# Side-chain swaps in a nanobody against a Variovorax DUF1488 protein

The target was a DUF1488 family protein from an unclassified Variovorax.

Target sequence: MAQAIYCFDTATVRFPIYPDGHTRVIAEIGEDPLRDLFGASGGGDSLVAAYVRNAAVIDERALELHRRGARPVLLETQDFALSRPKTPTERFARPGTAVACS

Starting nanobody, numbered sequentially along the chain: QVQLVESGGRLVQTGGSLRLSCAASGDTFSILVVGWFRQAPGKEREFVAAIDWSDGTTYYADSVAGRFTISRDNAKNTVALQMNSLKPEDTAIYYCAAATKGYSAKSMDYWGQGTQVTVSS

This is the structural model for those sequences.
Amino acid sequence: MAQAIYCFDTATVRFPIYPDGHTRVIAEIGEDPLRDLFGASGGGDSLVAAYVRNAAVIDERALELHRRGARPVLLETQDFALSRPKTPTERFARPGTAVACS
Amino acid sequence: QVQLVESGGRLVQTGGSLRLSCAASGDTFSILVVGWFRQAPGKEREFVAAIDWSDGTTYYADSVAGRFTISRDNAKNTVALQMNSLKPEDTAIYYCAAATKGYSAKSMDYWGQGTQVTVSS
């Protein structure tokens, strides 16, 4: 459940992705796409819940940005142009790995 | 309109403790989040700690996590910052801030005047 964390200072949810199934990369998604596209309301718990409900779409976009060389991997509303969650993506998530805001 | 008044800043020794207080007045029912920020000479203001007014969830900068504790006294519309294990790098002017339209550090729309904390060797 809690592989993602809300970071108050940056107003982002941070979450791990695994581009090769083994290498852990920390990606972020801003509060705006979570509120505007993924139904978040309220504070950090709501933002994390919105990420969790939509992790398939969000993780897929983060992996694509990573493949294109984005560093850091930060998702904003424009990274989801035309996006509608339809197809589950393959996941390489590893349970038990903690995420931190720094 | 929200007014914020900080108090409790003073000189303390390295390793010491200090408690800051922030009294909120005015339209306090509009407050969503209250936080503490600090600014050392020659540096940008940085986030320290915050508390969500609705559910009491707390947030901390990594540099203070485990040493500082934010809490609120609902009866008095006050927020406290307990600062333990103080280091010289904690020296700064500490500001209380409130957000009434969002839930993040960048949403702060009301600020106090600041209280000076100085940590000596």

Every structure and binding effect described here was predicted by computation, not measured.

## V33->I/Y59->F/Y103->W

The first mutant carried a swap in each binding loop. In the parent, V33 of CDR1 lay against target F8, and Y59 of CDR2 against target Y6 and F8. Y103 of CDR3 rested on target G42 and G43, its backbone hydrogen-bonded to target Y6.

Predicted binding was far weaker. The mutant could not be placed reliably on the target, and no single swap could be blamed.

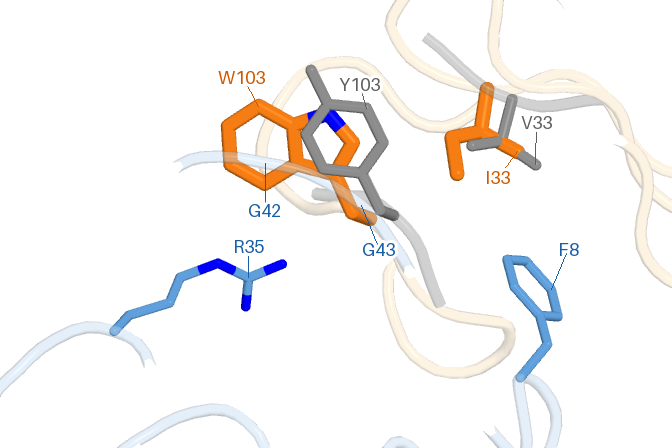
Y103->W and V33->I beside target F8, R35, G42 and G43, with old side chains gray, new ones orange and target residues blue. Dashes in these pictures mark polar contacts in a single prediction; the text goes by what most predictions agree on, which may be fewer bonds.

## A105->T

Binder A105, in CDR3, touched target F8 and D9 and shared a backbone-to-backbone hydrogen bond with F8. Its swap to threonine was strongly disfavored by the calculation. No dependable pose emerged, suggesting that this parent did not readily accommodate a larger, branched side chain where the two backbones met.

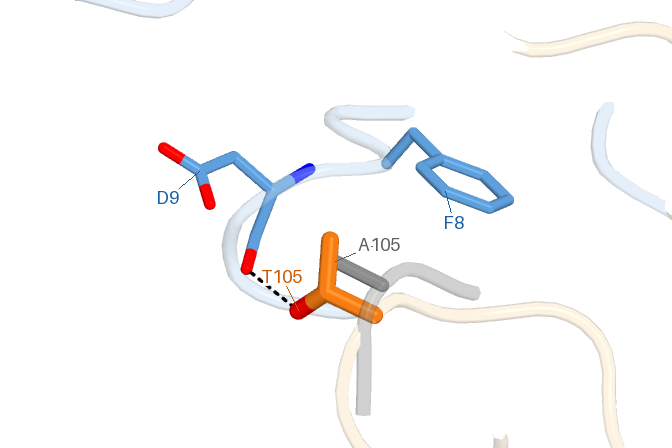
A105->T beside target F8 and D9.

## D55->H/S104->T/A105->F

These swaps replaced binder D55, which sat near the like charge of target D45; S104, which touched target A11; and A105, which met target F8 and D9.

The modelled interaction became much weaker, and its geometry was uncertain. A phenyl ring at 105 may have crowded the backbone contact, although its effect was not separated from the others.

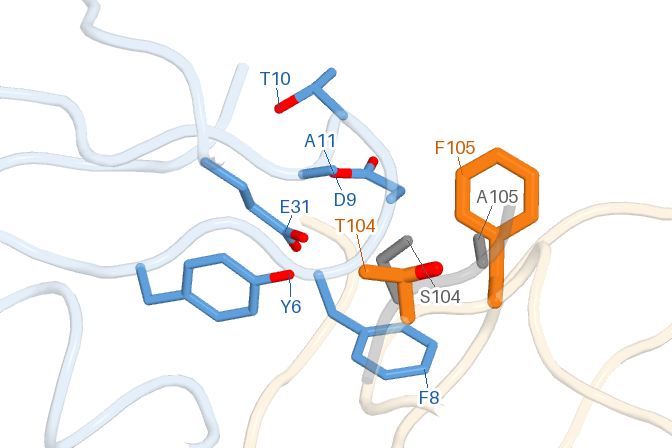
S104->T and A105->F among target Y6, F8, D9, T10, A11 and E31.

## Y59->S

Serine replaced binder Y59, whose ring lay against target Y6 and F8. Predicted affinity fell steeply, and no reliable complex was found. Serine kept a hydroxyl but lacked the ring's reach and surface, so lost aromatic packing was the likely cause.

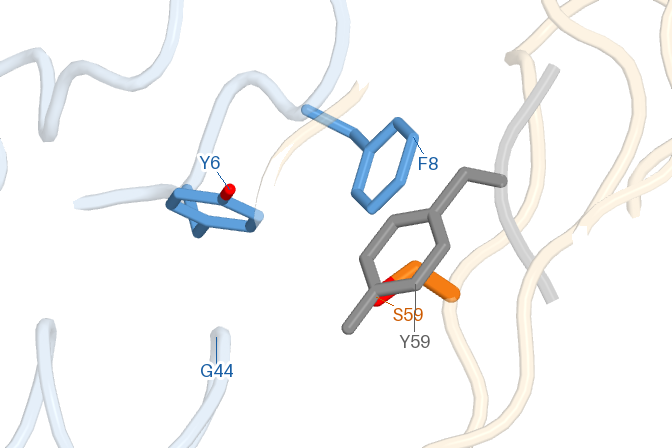
Y59->S beside target Y6, F8 and G44.

## D55->S

Binder D55, the CDR2 carboxylate close to target D45, was swapped alone for a small neutral residue. Predicted binding was far stronger, and this mutant became the parent.

S55 only grazed target D45, but nearby binder T57 now packed against that aspartate and hydrogen-bonded to it. Removing the repulsion between negative charges probably let the loop settle against the target.

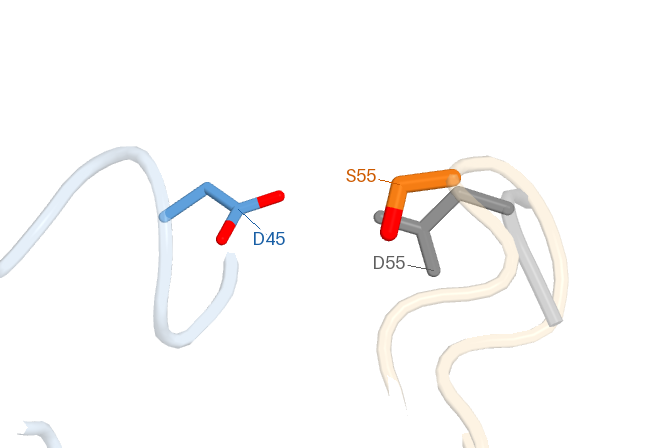
D55->S beside target D45.

## S104->A

This swap removed the hydroxyl from binder S104, which touched target A11. Predicted affinity was essentially unchanged, and the parent was kept.

A104 still met target A11, so the hydroxyl appeared dispensable. Binder D62 gained contact with target C101, and binder K106 formed a salt bridge with target E31, without evident net benefit.

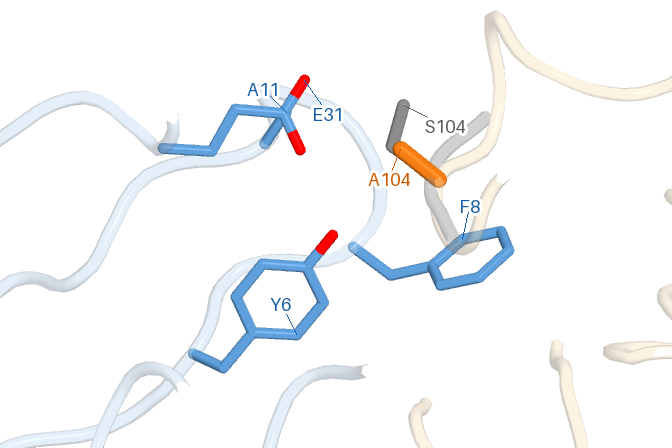
S104->A among target Y6, F8, A11 and E31.

## S104->N/A105->G/K106->E

Three consecutive CDR3 residues changed. S104 had touched target A11, A105 had met target F8 and D9, and K106 had just brushed target T10.

The calculation heavily disfavored the mutant and left its position unresolved. Glycine may have loosened the loop, and glutamate may have been repelled by target E31, but neither was tested alone.

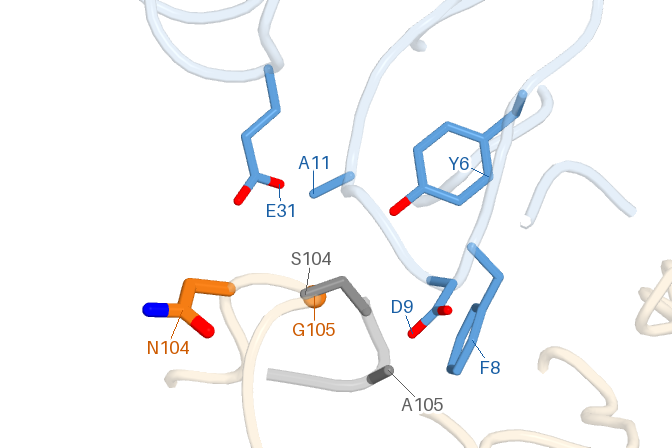
S104->N and A105->G, laid onto the parent's pose, with target Y6, F8, D9, A11 and E31.

## T57->Q/Y59->N/Y103->R

Glutamine replaced binder T57, a hydrogen-bond partner of target D45. Asparagine and arginine replaced the tyrosines that lay on target Y6 and F8 and on target G42 and G43, respectively.

Predicted binding weakened greatly, with no trustworthy pose to inspect. Losing the ring at 59 might have been enough, as Y59->S had suggested.

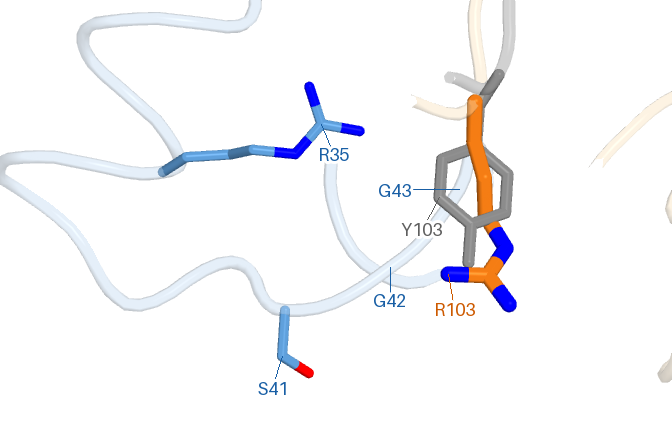
Y103->R beside target R35, S41, G42 and G43.

## S104->A/A105->T/S107->D

This mutant combined two earlier CDR3 swaps with a new one. In the parent, S104 touched target A11, A105 met target F8 and D9, and S107 had no lasting contact. Predicted affinity was higher, and all three swaps joined S55 in the new parent.

A104 stayed on target A11. T105 kept the backbone bond to target F8 and, though no longer packed against that residue, gained a hydrogen bond to target D9. Binder S55 now hydrogen-bonded to target D45, and binder K106 formed a salt bridge with target E31, although D107 brought a like charge near that glutamate.

The bond to target D9 plausibly helped, yet A105->T alone had been strongly disfavored in the starting design. Its effect apparently depended on the residues at 55, 104 or 107, so the gain belonged to the combination.

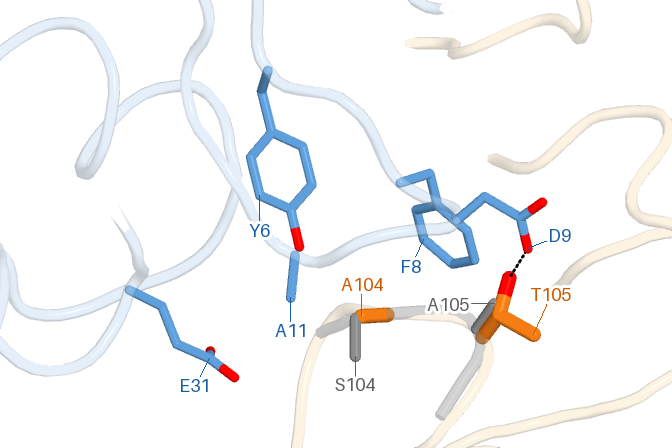
A105->T and S104->A among target Y6, F8, D9, A11 and E31.

## K101->S/T105->A/K106->R

Binder K101, which had no stable target contact, became serine. T105, bonded to target F8 and D9, reverted to alanine, and K106, paired with target E31, became arginine. The modelled interaction was much weaker.

S101 remained out of contact, R106 preserved the salt bridge, and A105 kept the backbone bond while packing on target F8 and D9. The lost hydrogen bond to D9 was a possible cause, but the contacts did not clearly explain so large a drop.

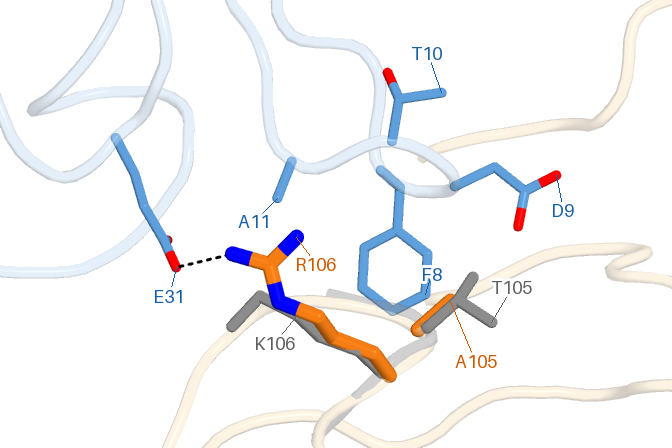
T105->A and K106->R among target F8, D9, T10, A11 and E31.

## T57->I/Y59->F/Y103->N

These swaps removed hydroxyls from binder T57 and Y59 and the ring from Y103. T57 had bonded to target D45, and Y103 had covered target G42 and G43. In this parent, Y59 touched target Y6, F8 and G44 and hydrogen-bonded to the G44 backbone.

Predicted affinity dropped sharply, and the binding geometry was left in doubt. Losing either the bond to target G44 or the flat cover over the glycine pair could have contributed.

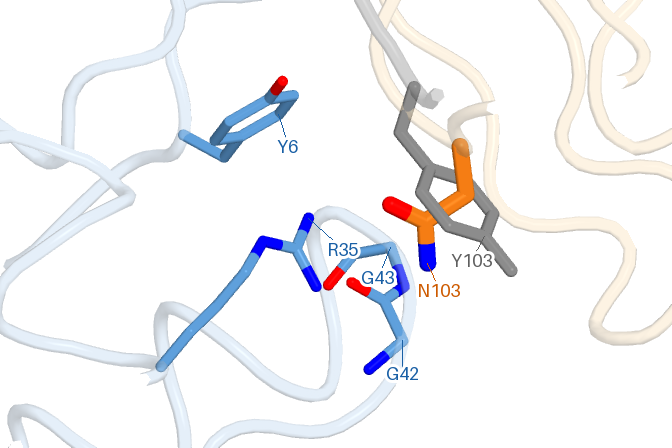
Y103->N, laid onto the parent's pose, with target Y6, R35, G42 and G43.

## T57->A

Binder T57, which packed against target D45 and hydrogen-bonded to it, was trimmed to alanine. Predicted binding stayed about level, and the parent was retained.

A57 still touched target D45, and binder Y59 gained a bond to that residue's backbone. Meanwhile, binder D52 came near the same negative charge, and T105 lost its packing on target D9. The hydrogen bond from T57 thus seemed minor or replaceable, which pointed to charge relief as the main benefit of D55->S.

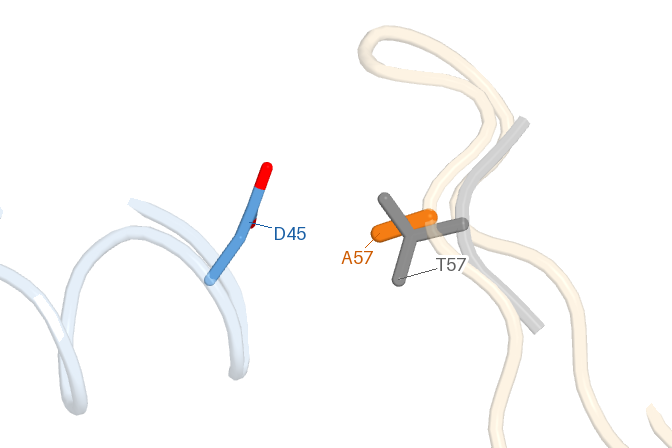
T57->A beside target D45.

## A50->P/A104->P/T105->S

Prolines replaced binder A50, in CDR2 against target F8, and A104, against target A11. Serine replaced T105, the partner of target F8 and D9.

The mutant was strongly disfavored by the calculation and had no convincing pose. Proline restricts the backbone and lacks an amide hydrogen, so either proline could have distorted the surface around target F8.

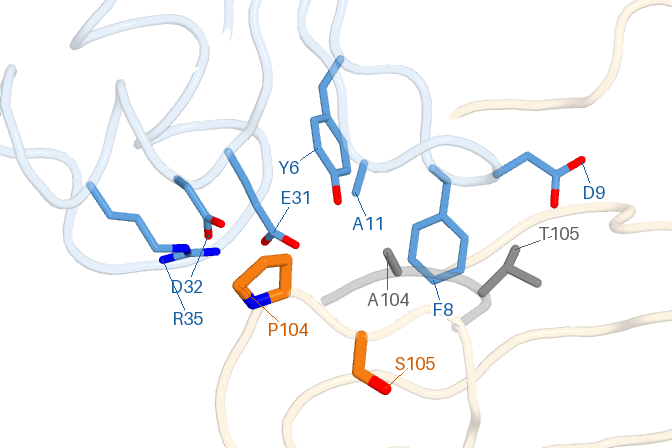
T105->S and A104->P, laid onto the parent's pose, with target residues including F8, D9, A11 and E31.

## A50->S/Y103->W/T105->V

Binder A50, next to target F8, gained a hydroxyl, and Y103, over target G42 and G43, became bulkier. T105, bonded to target D9, became the similarly shaped but nonpolar valine.

Predicted affinity was far lower, and new contacts could not be assigned. The swaps may have mismatched polarity, adding a hydroxyl beside a phenyl ring while removing one beside a carboxylate. The tryptophan may also have fitted poorly.

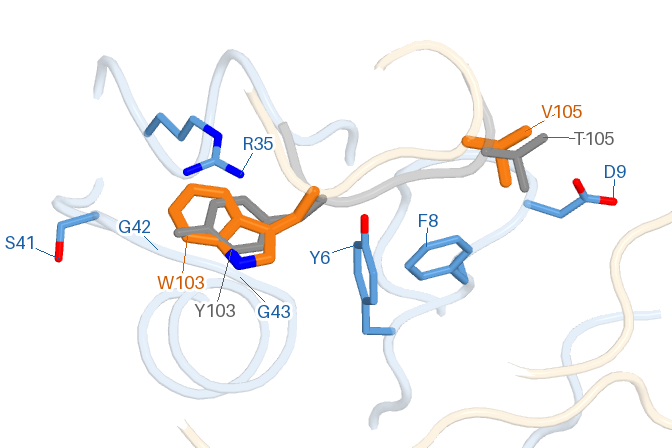
Y103->W and T105->V, laid onto the parent's pose, with target residues including F8, D9, G42 and G43.

## K101->R

Arginine replaced binder K101, a CDR3 residue without a steady partner on the target. The modelled interaction hardly changed, and the swap was not carried forward. R101 likewise made no lasting contact, as suited a charge-preserving swap outside the interface.

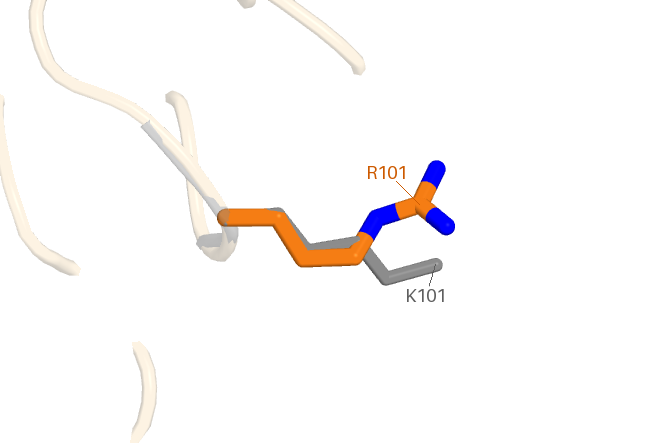
K101->R, with no target residue near enough to be drawn.

## Y59->A

Alanine replaced binder Y59, which lay against target Y6, F8 and G44 and bonded to the G44 backbone. Predicted binding became far weaker, with no well-defined complex. Together with the serine mutant, this implied that a small side chain could not stand in for tyrosine here.

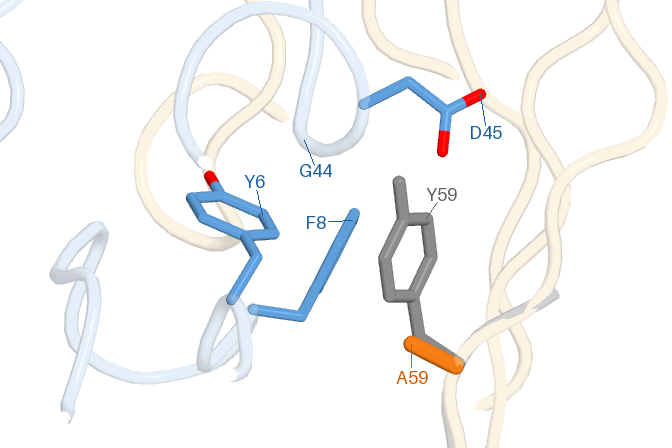
Y59->A, laid onto the parent's pose, with target Y6, F8, G44 and D45.

## Y103->I/T105->S/K106->Y

These CDR3 swaps altered Y103 on target G42 and G43, T105 on target F8 and D9, and K106 opposite target E31.

The calculation disfavored them by a wide margin and gave no secure placement. Branched isoleucine may have suited the glycines less well than a flat ring. Losing the lysine may also have left the repulsion between binder D107 and target E31 uncompensated.

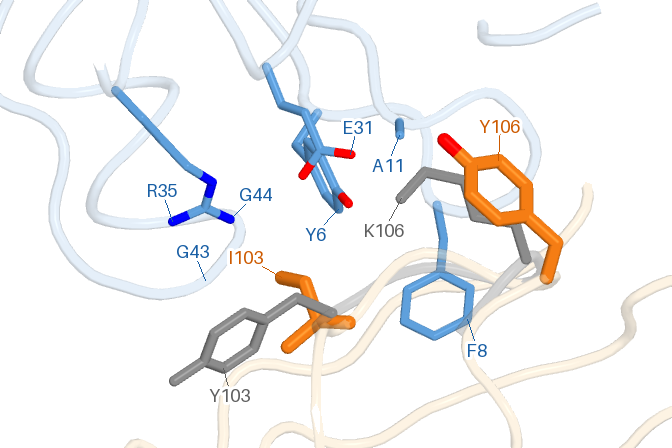
K106->Y and Y103->I, laid onto the parent's pose, with target residues including Y6, E31, R35 and G43.

## S55->D

Binder S55, now hydrogen-bonded to target D45, was returned to aspartate. Predicted affinity was much lower. Although no reliable pose was obtained, this isolated reversal supported the inference that a negative charge at 55 was repelled by target D45.

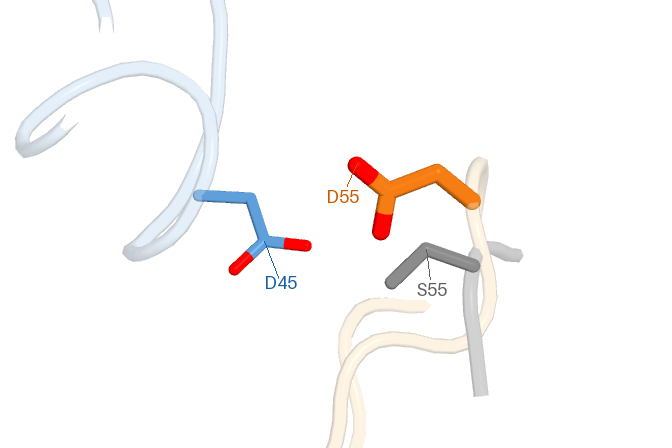
S55->D beside target D45.

## V33->I/S55->G/T105->D

Binder V33, against target F8, was enlarged. S55, bonded to target D45, lost its side chain, and T105, bonded to target D9, became acidic.

The modelled interaction weakened severely, and the pose was uncertain. Repulsion between binder D105 and target D9 was a plausible cause, though crowding at 33 or added flexibility at 55 could also have mattered.

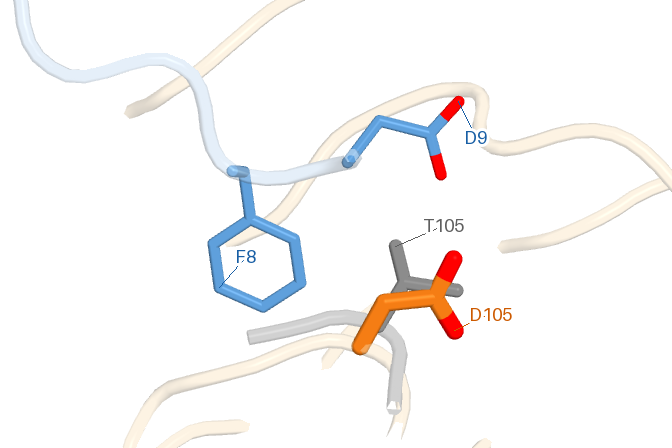
T105->D, laid onto the parent's pose, with target F8 and D9.

## D55->S/S104->A/A105->T/S107->D and the target's preferences

The best design carried these four swaps. Its predicted binding was far stronger than that of the starting nanobody, and its interface was modelled with confidence.

Final sequence: QVQLVESGGRLVQTGGSLRLSCAASGDTFSILVVGWFRQAPGKEREFVAAIDWSSGTTYYADSVAGRFTISRDNAKNTVALQMNSLKPEDTAIYYCAAATKGYATKDMDYWGQGTQVTVSS

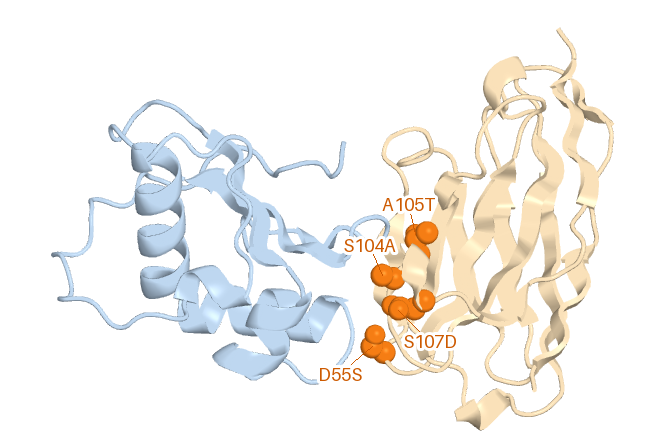
The whole final complex, with the target pale blue, the binder pale orange and side chains that differ from the start as orange spheres.

The predicted interface centered on target F8, surrounded by binder V33, F47, A50, Y59 and M108. The predictions favored keeping this largely nonpolar lining, most clearly the tyrosine at 59, which also reached target Y6 and G44. Binder Y103 covered target G42 and G43, and every mutant that replaced it was disfavored, though always with other swaps present. Framework D62 hydrogen-bonded to target S102 but was never varied.

Around this core, the predictions favored polar partners for the target's acids: a neutral serine at 55 facing D45 and, in combination with A104 and D107, a threonine at 105 facing D9 and a lysine at 106 facing E31. There was some latitude elsewhere, with threonine or alanine accepted at 57, serine or alanine at 104, and lysine or arginine at 101.

The clearest things to avoid, by these calculations, were aspartate at 55 and a small residue at 59. Combined swaps also cautioned, less decisively, against prolines at 50 or 104, a bulky residue at 105, and acidic side chains at 105 or 106.